# A helical minibinder against a DUF952 domain

The starting design is a 70-residue minibinder with three helices, set against a DUF952 domain-containing protein from Chloroflexota. The target sequence may be just one domain of that protein.

Target: MSTIYHLITSSQWELSRQSDNHEAETLTTEGFIHCSGSIEQLLRVANRLYAEKTDMLALSVDRDKLTSQLIEEPSRSGEIYPHIYGPLNVDAVSEILEFVIESGIFIAVKPSASTNNPCN

Starting design: MSLEERVIRNYERKLRHHDAAAPAMPYGAYEPAKKRIRERFERWLRRARNGEPLTPEDAASFPKLEDIYQ

In silico complex, binder last:
Amino acid sequence: MSTIYHLITSSQWELSRQSDNHEAETLTTEGFIHCSGSIEQLLRVANRLYAEKTDMLALSVDRDKLTSQLIEEPSRSGEIYPHIYGPLNVDAVSEILEFVIESGIFIAVKPSASTNNPCN
Amino acid sequence: MSLEERVIRNYERKLRHHDAAAPAMPYGAYEPAKKRIRERFERWLRRARNGEPLTPEDAASFPKLEDIYQ
């Protein structure tokens, strides 16, 4: 219900988790951080943007803990996407998800085995 | 590779990503964001062609080599 998802590479997350905030490149170029409102939407976006990558993670974000404005808005596809208009405070991240990949296609998510999710 | 070549490759990468991200963007955000990507590229290219390093601010946001390769 209150969870949204943000795609990130593992190397980018290692950098961001060392700080109070994550500032995705799109924050500079587009003015907001892209998120997905469901696992189904997350998987479609992941396959569209990052098919065949093996180093992608998804951050589970508790929207009630965000300090920046979250706007759920229609996109060019007609679908509603949540966008964070500002930095993503790291303490809003509730869980790190890995992708299940089959033949280069993201088909599901699973909890990250390596984290024990210590940032929560 | 030269700074100019890295700047050009980064621009090509960012344009491809922007086009792939377009379906998820709000109506009216696509063209302004593309303009900002182009303006950043033009600023970086001008410095590279003048034999100047990027400003410290721009250098901090310049993608690492591994991020430039698709």
């Amino acid at each position: 219900m209150s969870t949204i998802y943000h795609l990130i590479t593992s190397s980018q997350w290692e950098l961001s988790r060392q700080s109070d905030n994550h500032e995705a490149e799109t924050l500079t170029t587009e003015g907001f951080i892209h998120c997905s409102g469901s696992i189904e939407q997350l998987l479609r976006v992941a396959n569209r943007l990052y098919a065949e990558k093996t180093d992608m993670l998804a951050l589970s974000v508790d929207r009630d803990k965000l300090t920046s404005q979250l706007i759920e808005e229609p996109s060019r596809s007609g679908e509603i996407y949540p966008h964070i208009y500002g930095p993503l405070n790291v303490d809003a991240v509730s869980e790190i998800l890995e992708f299940v990949i089959e033949s280069g296609i993201f088909i599901a998510v699973k909890p990250s085995a390596s984290t024990n999710n210590p940032c929560n | 590779m030269s700074l100019e070549e890295r700047v050009i490759r980064n621009y090509e990468r960012k344009l491809r990503h922007h086009d792939a991200a377009a379906p998820a963007m709000p109506y009216g955000a696509y063209e302004p964001a593309k303009k900002r990507i182009r303006e950043r590229f033009e600023r970086w290219l001008r410095r590279a062609r003048n034999g100047e390093p990027l400003t410290p601010e721009d250098a901090a946001s310049f993608p690492k080599l591994e991020d430039i390769y698709q």

Structures and changes in binding all come from a computational model, and none has been measured.

The end of the binder's helix 1 and the following loop, residues 20 to 26, lie against target R48, S75 to S77, Y81 and H83, held largely by backbone hydrogen bonds. Binder H17 hydrogen-bonds to target Y50. Helix 2 rests on target T29 and E30, while binder R13, K14 and R40 form salt bridges with target E25.

Each step mutates the binder and is compared with the reference, the best design up to that point, which at first is the starting design.

## Helix 2 and the tip of helix 1

The first step, R36Q, replaces a helix 2 arginine that hydrogen-bonds to the backbone of target T29. Predicted binding is weaker, and the model cannot place the binder with confidence. Glutamine can donate a hydrogen bond, but it is shorter and uncharged, so it may not reach or hold the same partner.

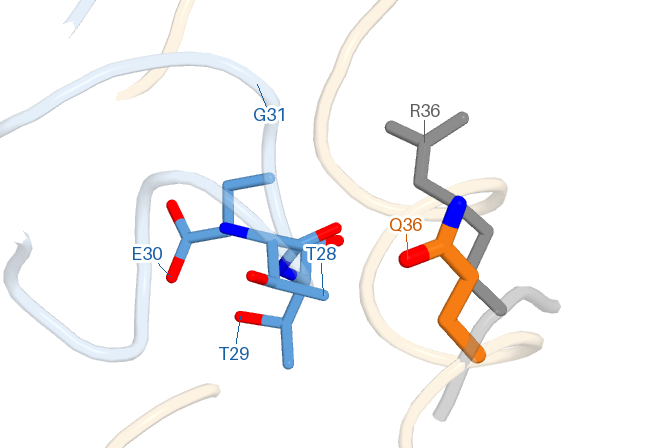
R36Q near target T28, T29, E30 and G31, with the old side chain in gray, the new one in orange and target residues in blue. The close-ups each come from a single predicted structure, whose polar contacts are dashed; the text follows the consensus of the predictions, so the two can differ.

A24G removes the methyl group of an alanine that packs against target Y81 and bonds through its backbone to target H83. The calculation disfavors it and yields no reliable complex. Glycine probably gives up that packing and loosens the end of the helix.

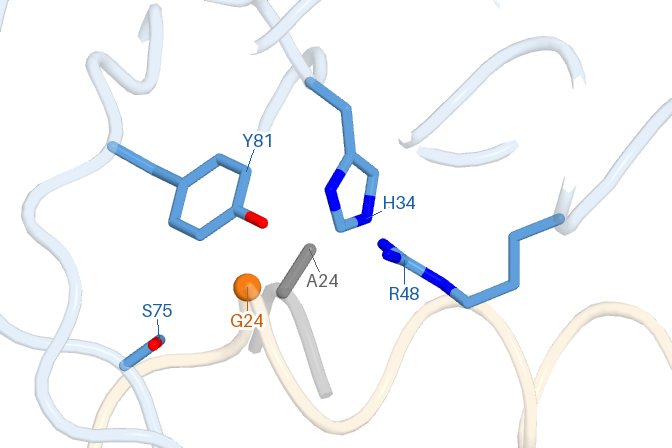
A24G beside target H34, R48, S75 and Y81.

A21G/R36K alters an alanine that only grazes target H34 and L49, along with the arginine bonded to target T29. This variant is expected to be a weaker binder, and its position on the target is uncertain. Glycine may destabilize the helix, or lysine may imitate arginine's hydrogen bonding poorly; the two effects cannot be separated.

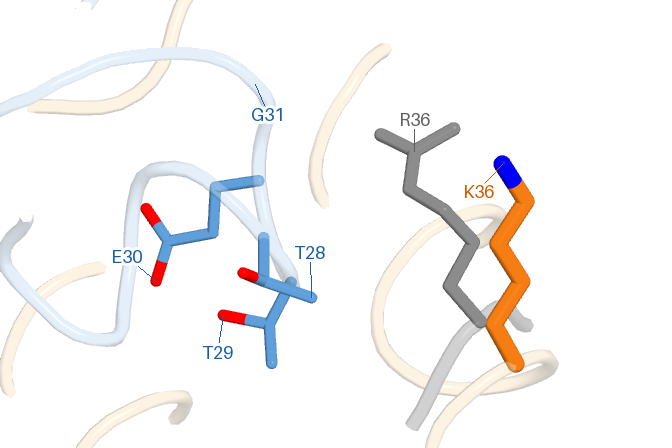
R36K near target T28, T29, E30 and G31.

In A22V/P23S, the alanine has only a glancing contact with target R76, whereas the proline packs on target R48 and makes backbone hydrogen bonds to target S75 and S77. Predicted binding is weaker, with no dependable docking. Proline's ring may preshape the backbone for those bonds, though a β-branched valine in the helix could also be responsible.

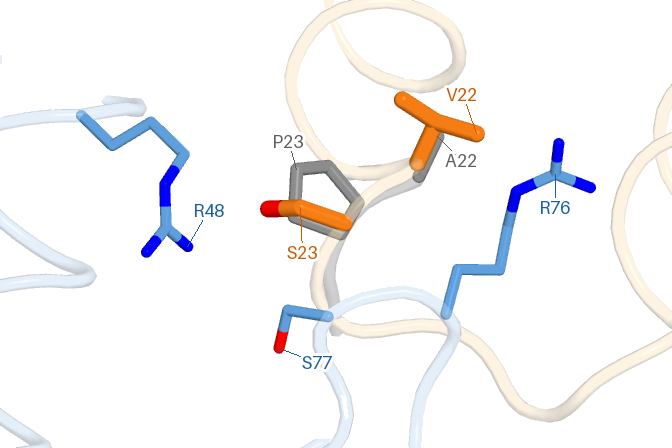
A22V/P23S beside target R48, R76 and S77.

A20P/P23E replaces the same proline and an alanine whose backbone bonds to target R48. The pair is disfavored, and the binding mode becomes unclear. Losing the ring at 23 may again matter, and a new proline at 20 could distort the helix.

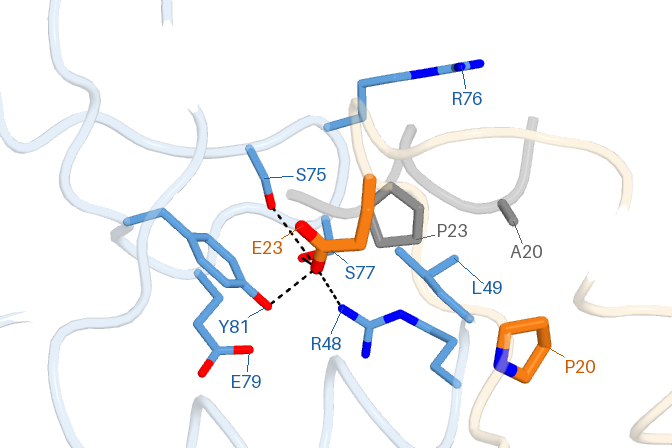
A20P/P23E with target R48, L49, S75, R76, S77, E79 and Y81.

## Helix 2 and the loop leading into it

A33Q lengthens a residue that packs against target E30. The result is expected to be a weaker binder, for which no firm arrangement emerges. Helix 2 may lie too close to the target here to admit a larger side chain.

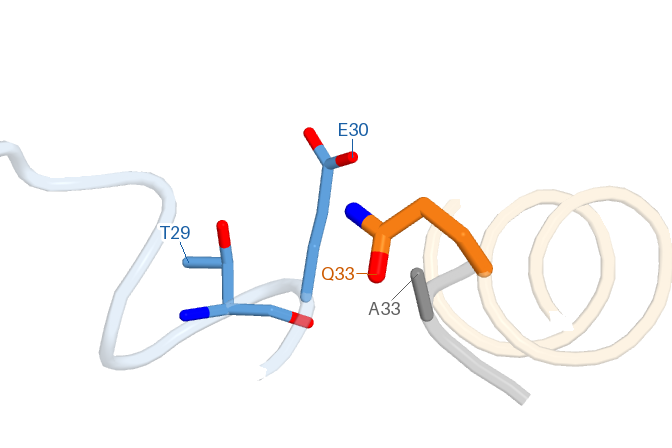
A33Q next to target T29 and E30.

R40V replaces one of the salt-bridge partners of target E25. The calculation disfavors the mutation and leaves the complex ill defined. Valine has neither the charge nor the reach to pair with the glutamate, which is a likely cause.

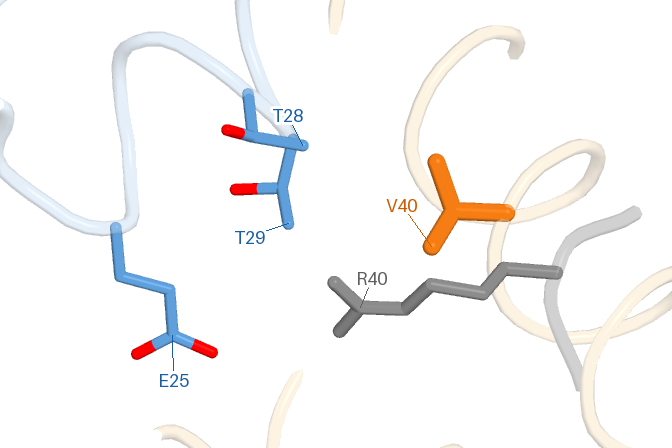
R40V near target E25, T28 and T29.

A22E/P26D changes the alanine that brushes target R76 and the loop proline packed against target F32, E73 and H83. Predicted binding is weaker, and the model settles on no trustworthy placement. Aspartate would bring negative charge up to an aromatic ring and a glutamate, a plausible penalty, although A22E may contribute.

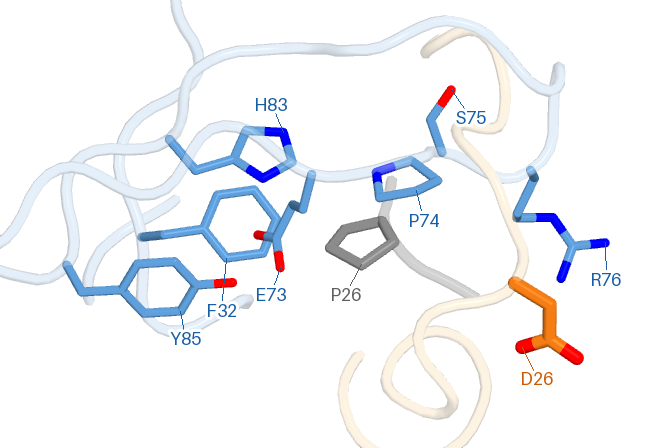
P26D, with the variant laid onto the earlier design's pose, among target F32, E73, P74, S75, R76, H83 and Y85.

M25F replaces a loop methionine that packs on target E30 and shares a backbone hydrogen bond with target R76. It is disfavored, again without a convincing complex. A rigid ring may fit poorly where a flexible chain can adapt. With so many different mutations unsettling it, the starting interface may also simply be marginal.

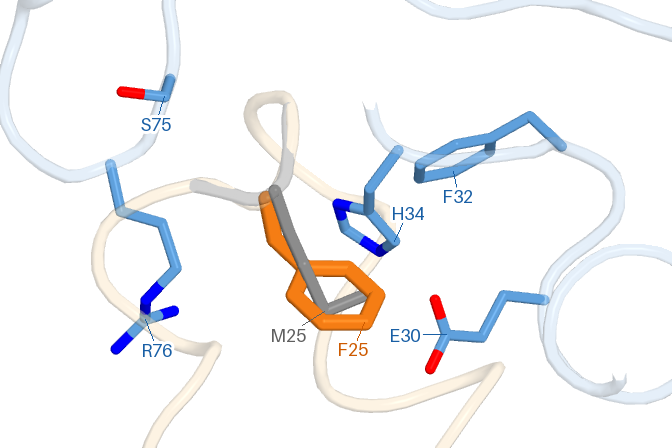
M25F beside target E30, F32, H34, S75 and R76.

## Helix 1 and the approach to helix 3

A24D/K64A changes the alanine against target Y81 and H83, plus a helix 3 lysine with no lasting target contact. The variant is expected to be a stronger binder and becomes the reference. D24 keeps the alanine's contacts and adds a salt bridge to target R48 and a hydrogen bond to target Y81, while A64 remains free of steady contacts. A carboxylate suits these two partners and is the likelier source of the gain, but neither mutation is tested alone.

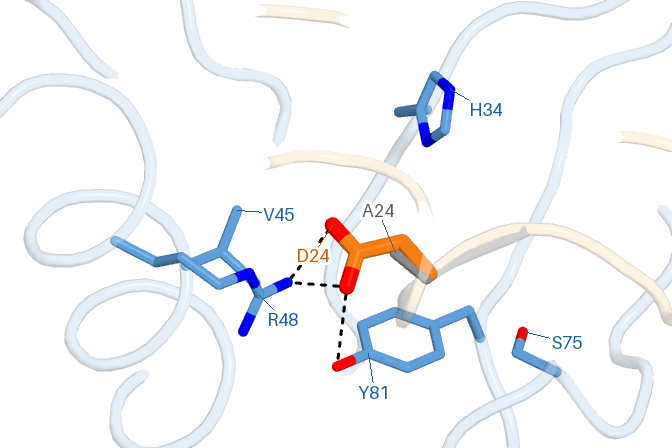
A24D among target H34, V45, R48, S75 and Y81.

P63A replaces a helix 3 proline that has no regular contact with the target. Predicted binding is much stronger, and the mutation joins A24D/K64A in the reference. The alanine makes no steady contact either, but the interface shifts. Binder A21 now packs on target L49 and binder R36 on target T29. Binder K14 trades its packing on target E25 and T29 for a salt bridge to E25, and binder P23 loses its packing on target R48. The effect appears indirect: proline cannot donate a helical backbone hydrogen bond, so alanine may let helix 3 form more regularly and the binder seat better.

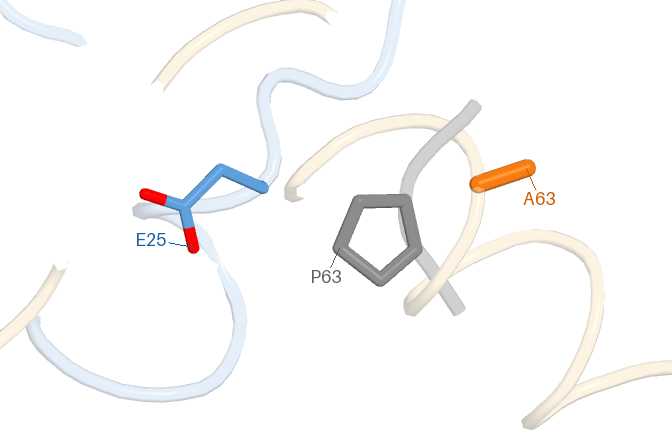
P63A with target E25.

T55S trims a loop threonine that lies off the interface. Predicted binding is essentially unchanged, so the reference stands. Serine likewise finds no target partner, and the methyl group seems dispensable.

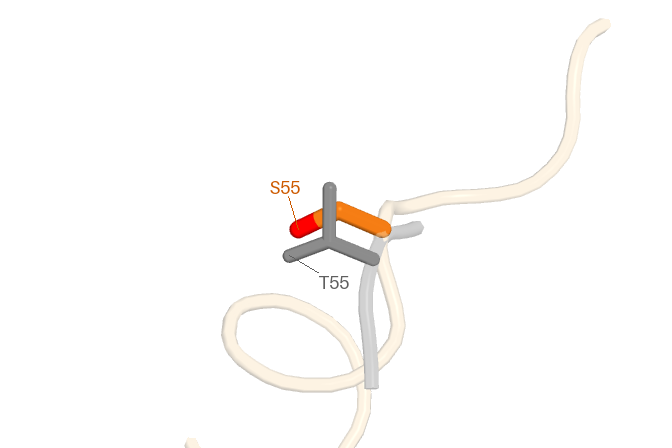
T55S, with no target residue close enough to be drawn.

A20L enlarges the residue whose backbone bonds to target R48. The calculation neither favors nor disfavors it, and it is not kept. Leucine preserves that bond and adds no contact of its own. Elsewhere, binder M25 gains packing on target E30, while binder I68 and Y69 lose theirs on target E25. Position 20 seems to contribute mainly through its backbone.

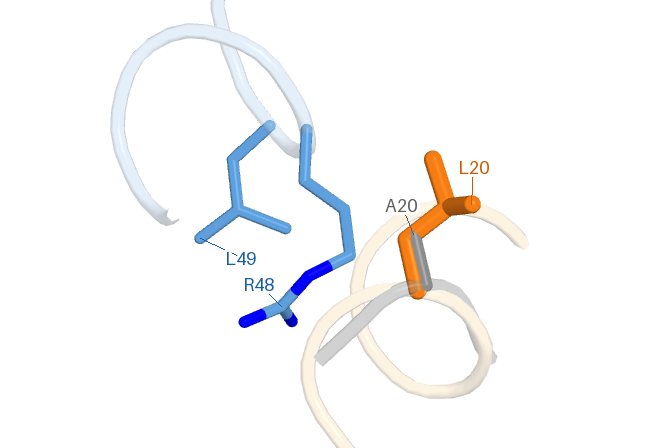
A20L next to target R48 and L49.

## The edge formed by target E25, T29 and E30

R36Y replaces the arginine that now both packs on target T29 and bonds to its backbone. Predicted binding is much weaker, and the binder can no longer be positioned reliably. Taken with the glutamine and lysine variants, this suggests that the site depends on arginine's long reach and guanidinium group.

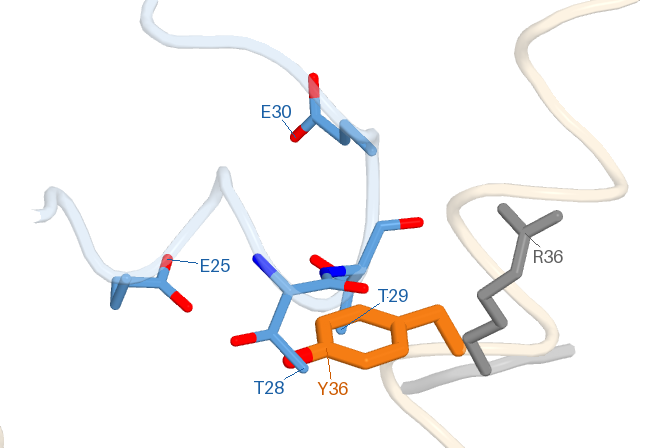
R36Y, with the variant laid onto the earlier design's pose, near target E25, T28, T29 and E30.

K14F replaces the helix 1 lysine paired with target E25. The calculation strongly disfavors it. Phenylalanine makes no sustained target contact, and binder A21, R36 and I68 lose their packing on target L49, T29 and E25, respectively. New packing of binder M25 on target E30 and binder A64 on target E25 does not compensate. The salt bridge probably helps align the wider interface.

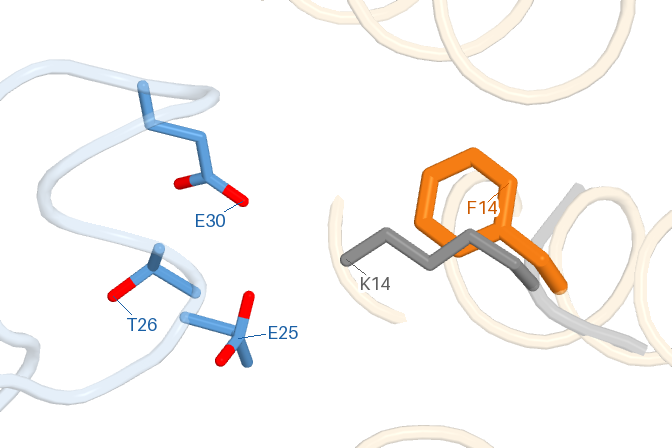
K14F near target E25, T26 and E30.

A33Y puts an aromatic ring in place of the alanine against target E30. This design is expected to be a far weaker binder, and no credible complex is found. As with glutamine, crowding is the likely reason.

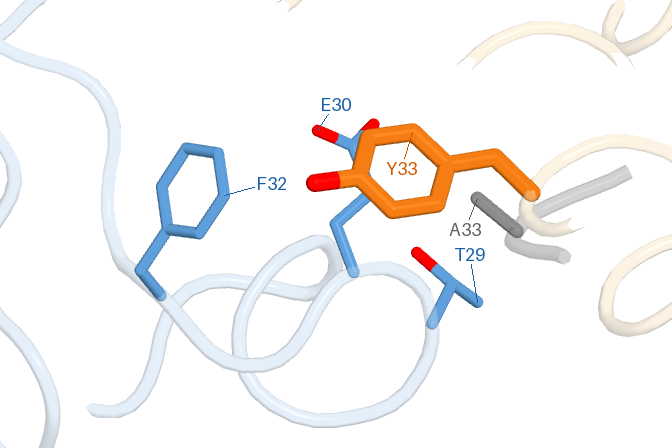
A33Y beside target T29, E30 and F32.

## The site around target R48 and Y81

D24E lengthens the aspartate that pairs with target R48, packs on and hydrogen-bonds to target Y81, and bonds through its backbone to target H83. Predicted binding is about the same, and the reference keeps D24. Glutamate retains the salt bridge, the Y81 packing and the backbone bond. Its side-chain hydrogen bond moves to target H34, and it also packs on target H34 and V45. The site appears to accept either length so long as a carboxylate reaches R48.

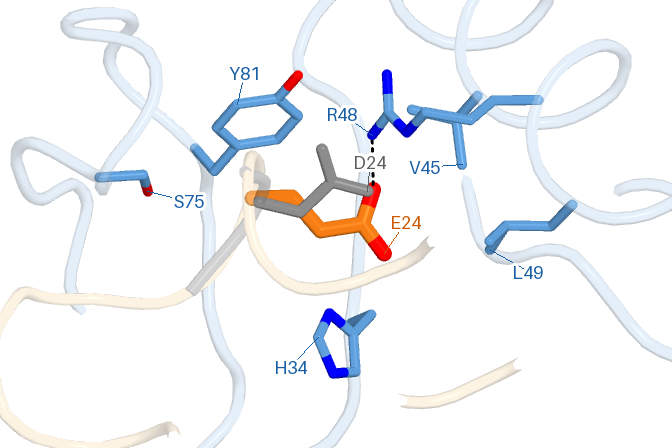
D24E among target H34, V45, R48, L49, S75 and Y81.

## The C-terminus and the outer surface

Y69L replaces a helix 3 tyrosine that packs on and hydrogen-bonds to target E25. The mutation is favored by the calculation and enters the reference. Leucine has no persistent target contact, but binder I68 moves from target E25 to target T9, and binder Q70 gains a backbone hydrogen bond to target K53. Releasing the tyrosine may free the end of the chain to settle in a better place.

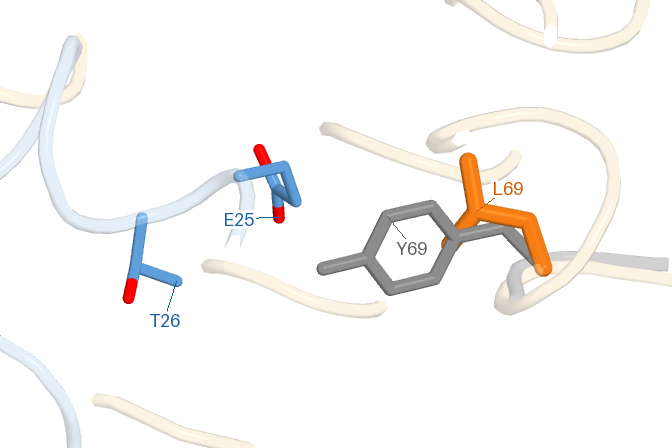
Y69L near target E25 and T26.

E42M removes a helix 2 charge that has no stable partner on the target. The expected binding hardly changes, and the mutation is not adopted. Methionine also stays out of the interface, which probably explains the indifference.

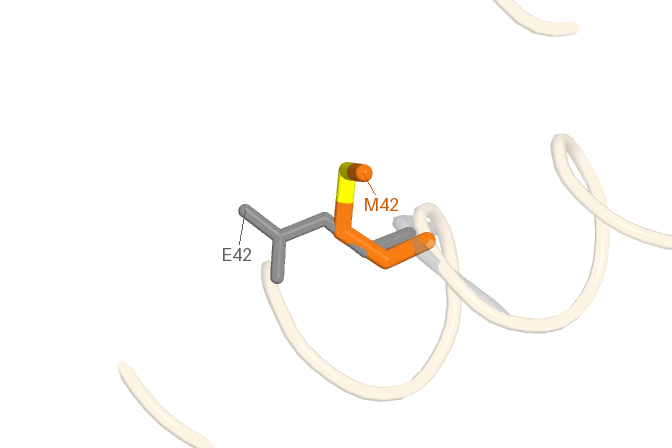
E42M, with no target residue near enough to be drawn.

## What the target wants

The best design carries A24D/P63A/K64A/Y69L. It is expected to be a much stronger binder than the starting design, and its interface is modelled with confidence.

Final design: MSLEERVIRNYERKLRHHDAAAPDMPYGAYEPAKKRIRERFERWLRRARNGEPLTPEDAASFAALEDILQ

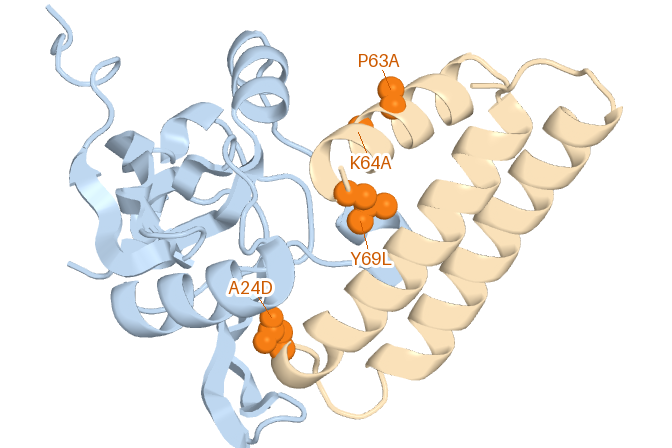
The whole final complex, with the target in pale blue, the binder in pale orange and the side chains that differ from the start as orange spheres.

The predictions favor a carboxylate at binder position 24, facing target R48 and Y81, and positive side chains at 14 and 40, facing target E25. They favor arginine at 36 against target T29 and a residue as small as alanine at 33 against target E30. The segment that supplies backbone bonds to target R76 and S77 fares best with P23, M25 and P26 intact, although both prolines are changed only alongside other mutations. Binder H17 on target L49 and Y50, Y27 and Y30 on target R76, and I37 on target T29 also carry the final interface, but are untested.

In helix 3, the calculation prefers alanine to proline at 63 and leucine to tyrosine at 69. Neither preferred residue holds the target directly, while in the final model binder L65 packs on target E25, and binder D67 and I68 on target T9. The substitutions tried at 20 (leucine), 42 and 55 make little difference. The changes to avoid are glycine at 24, bulk at 33, aromatic rings at 14, 25 and 36, and loss of the positive charges around target E25.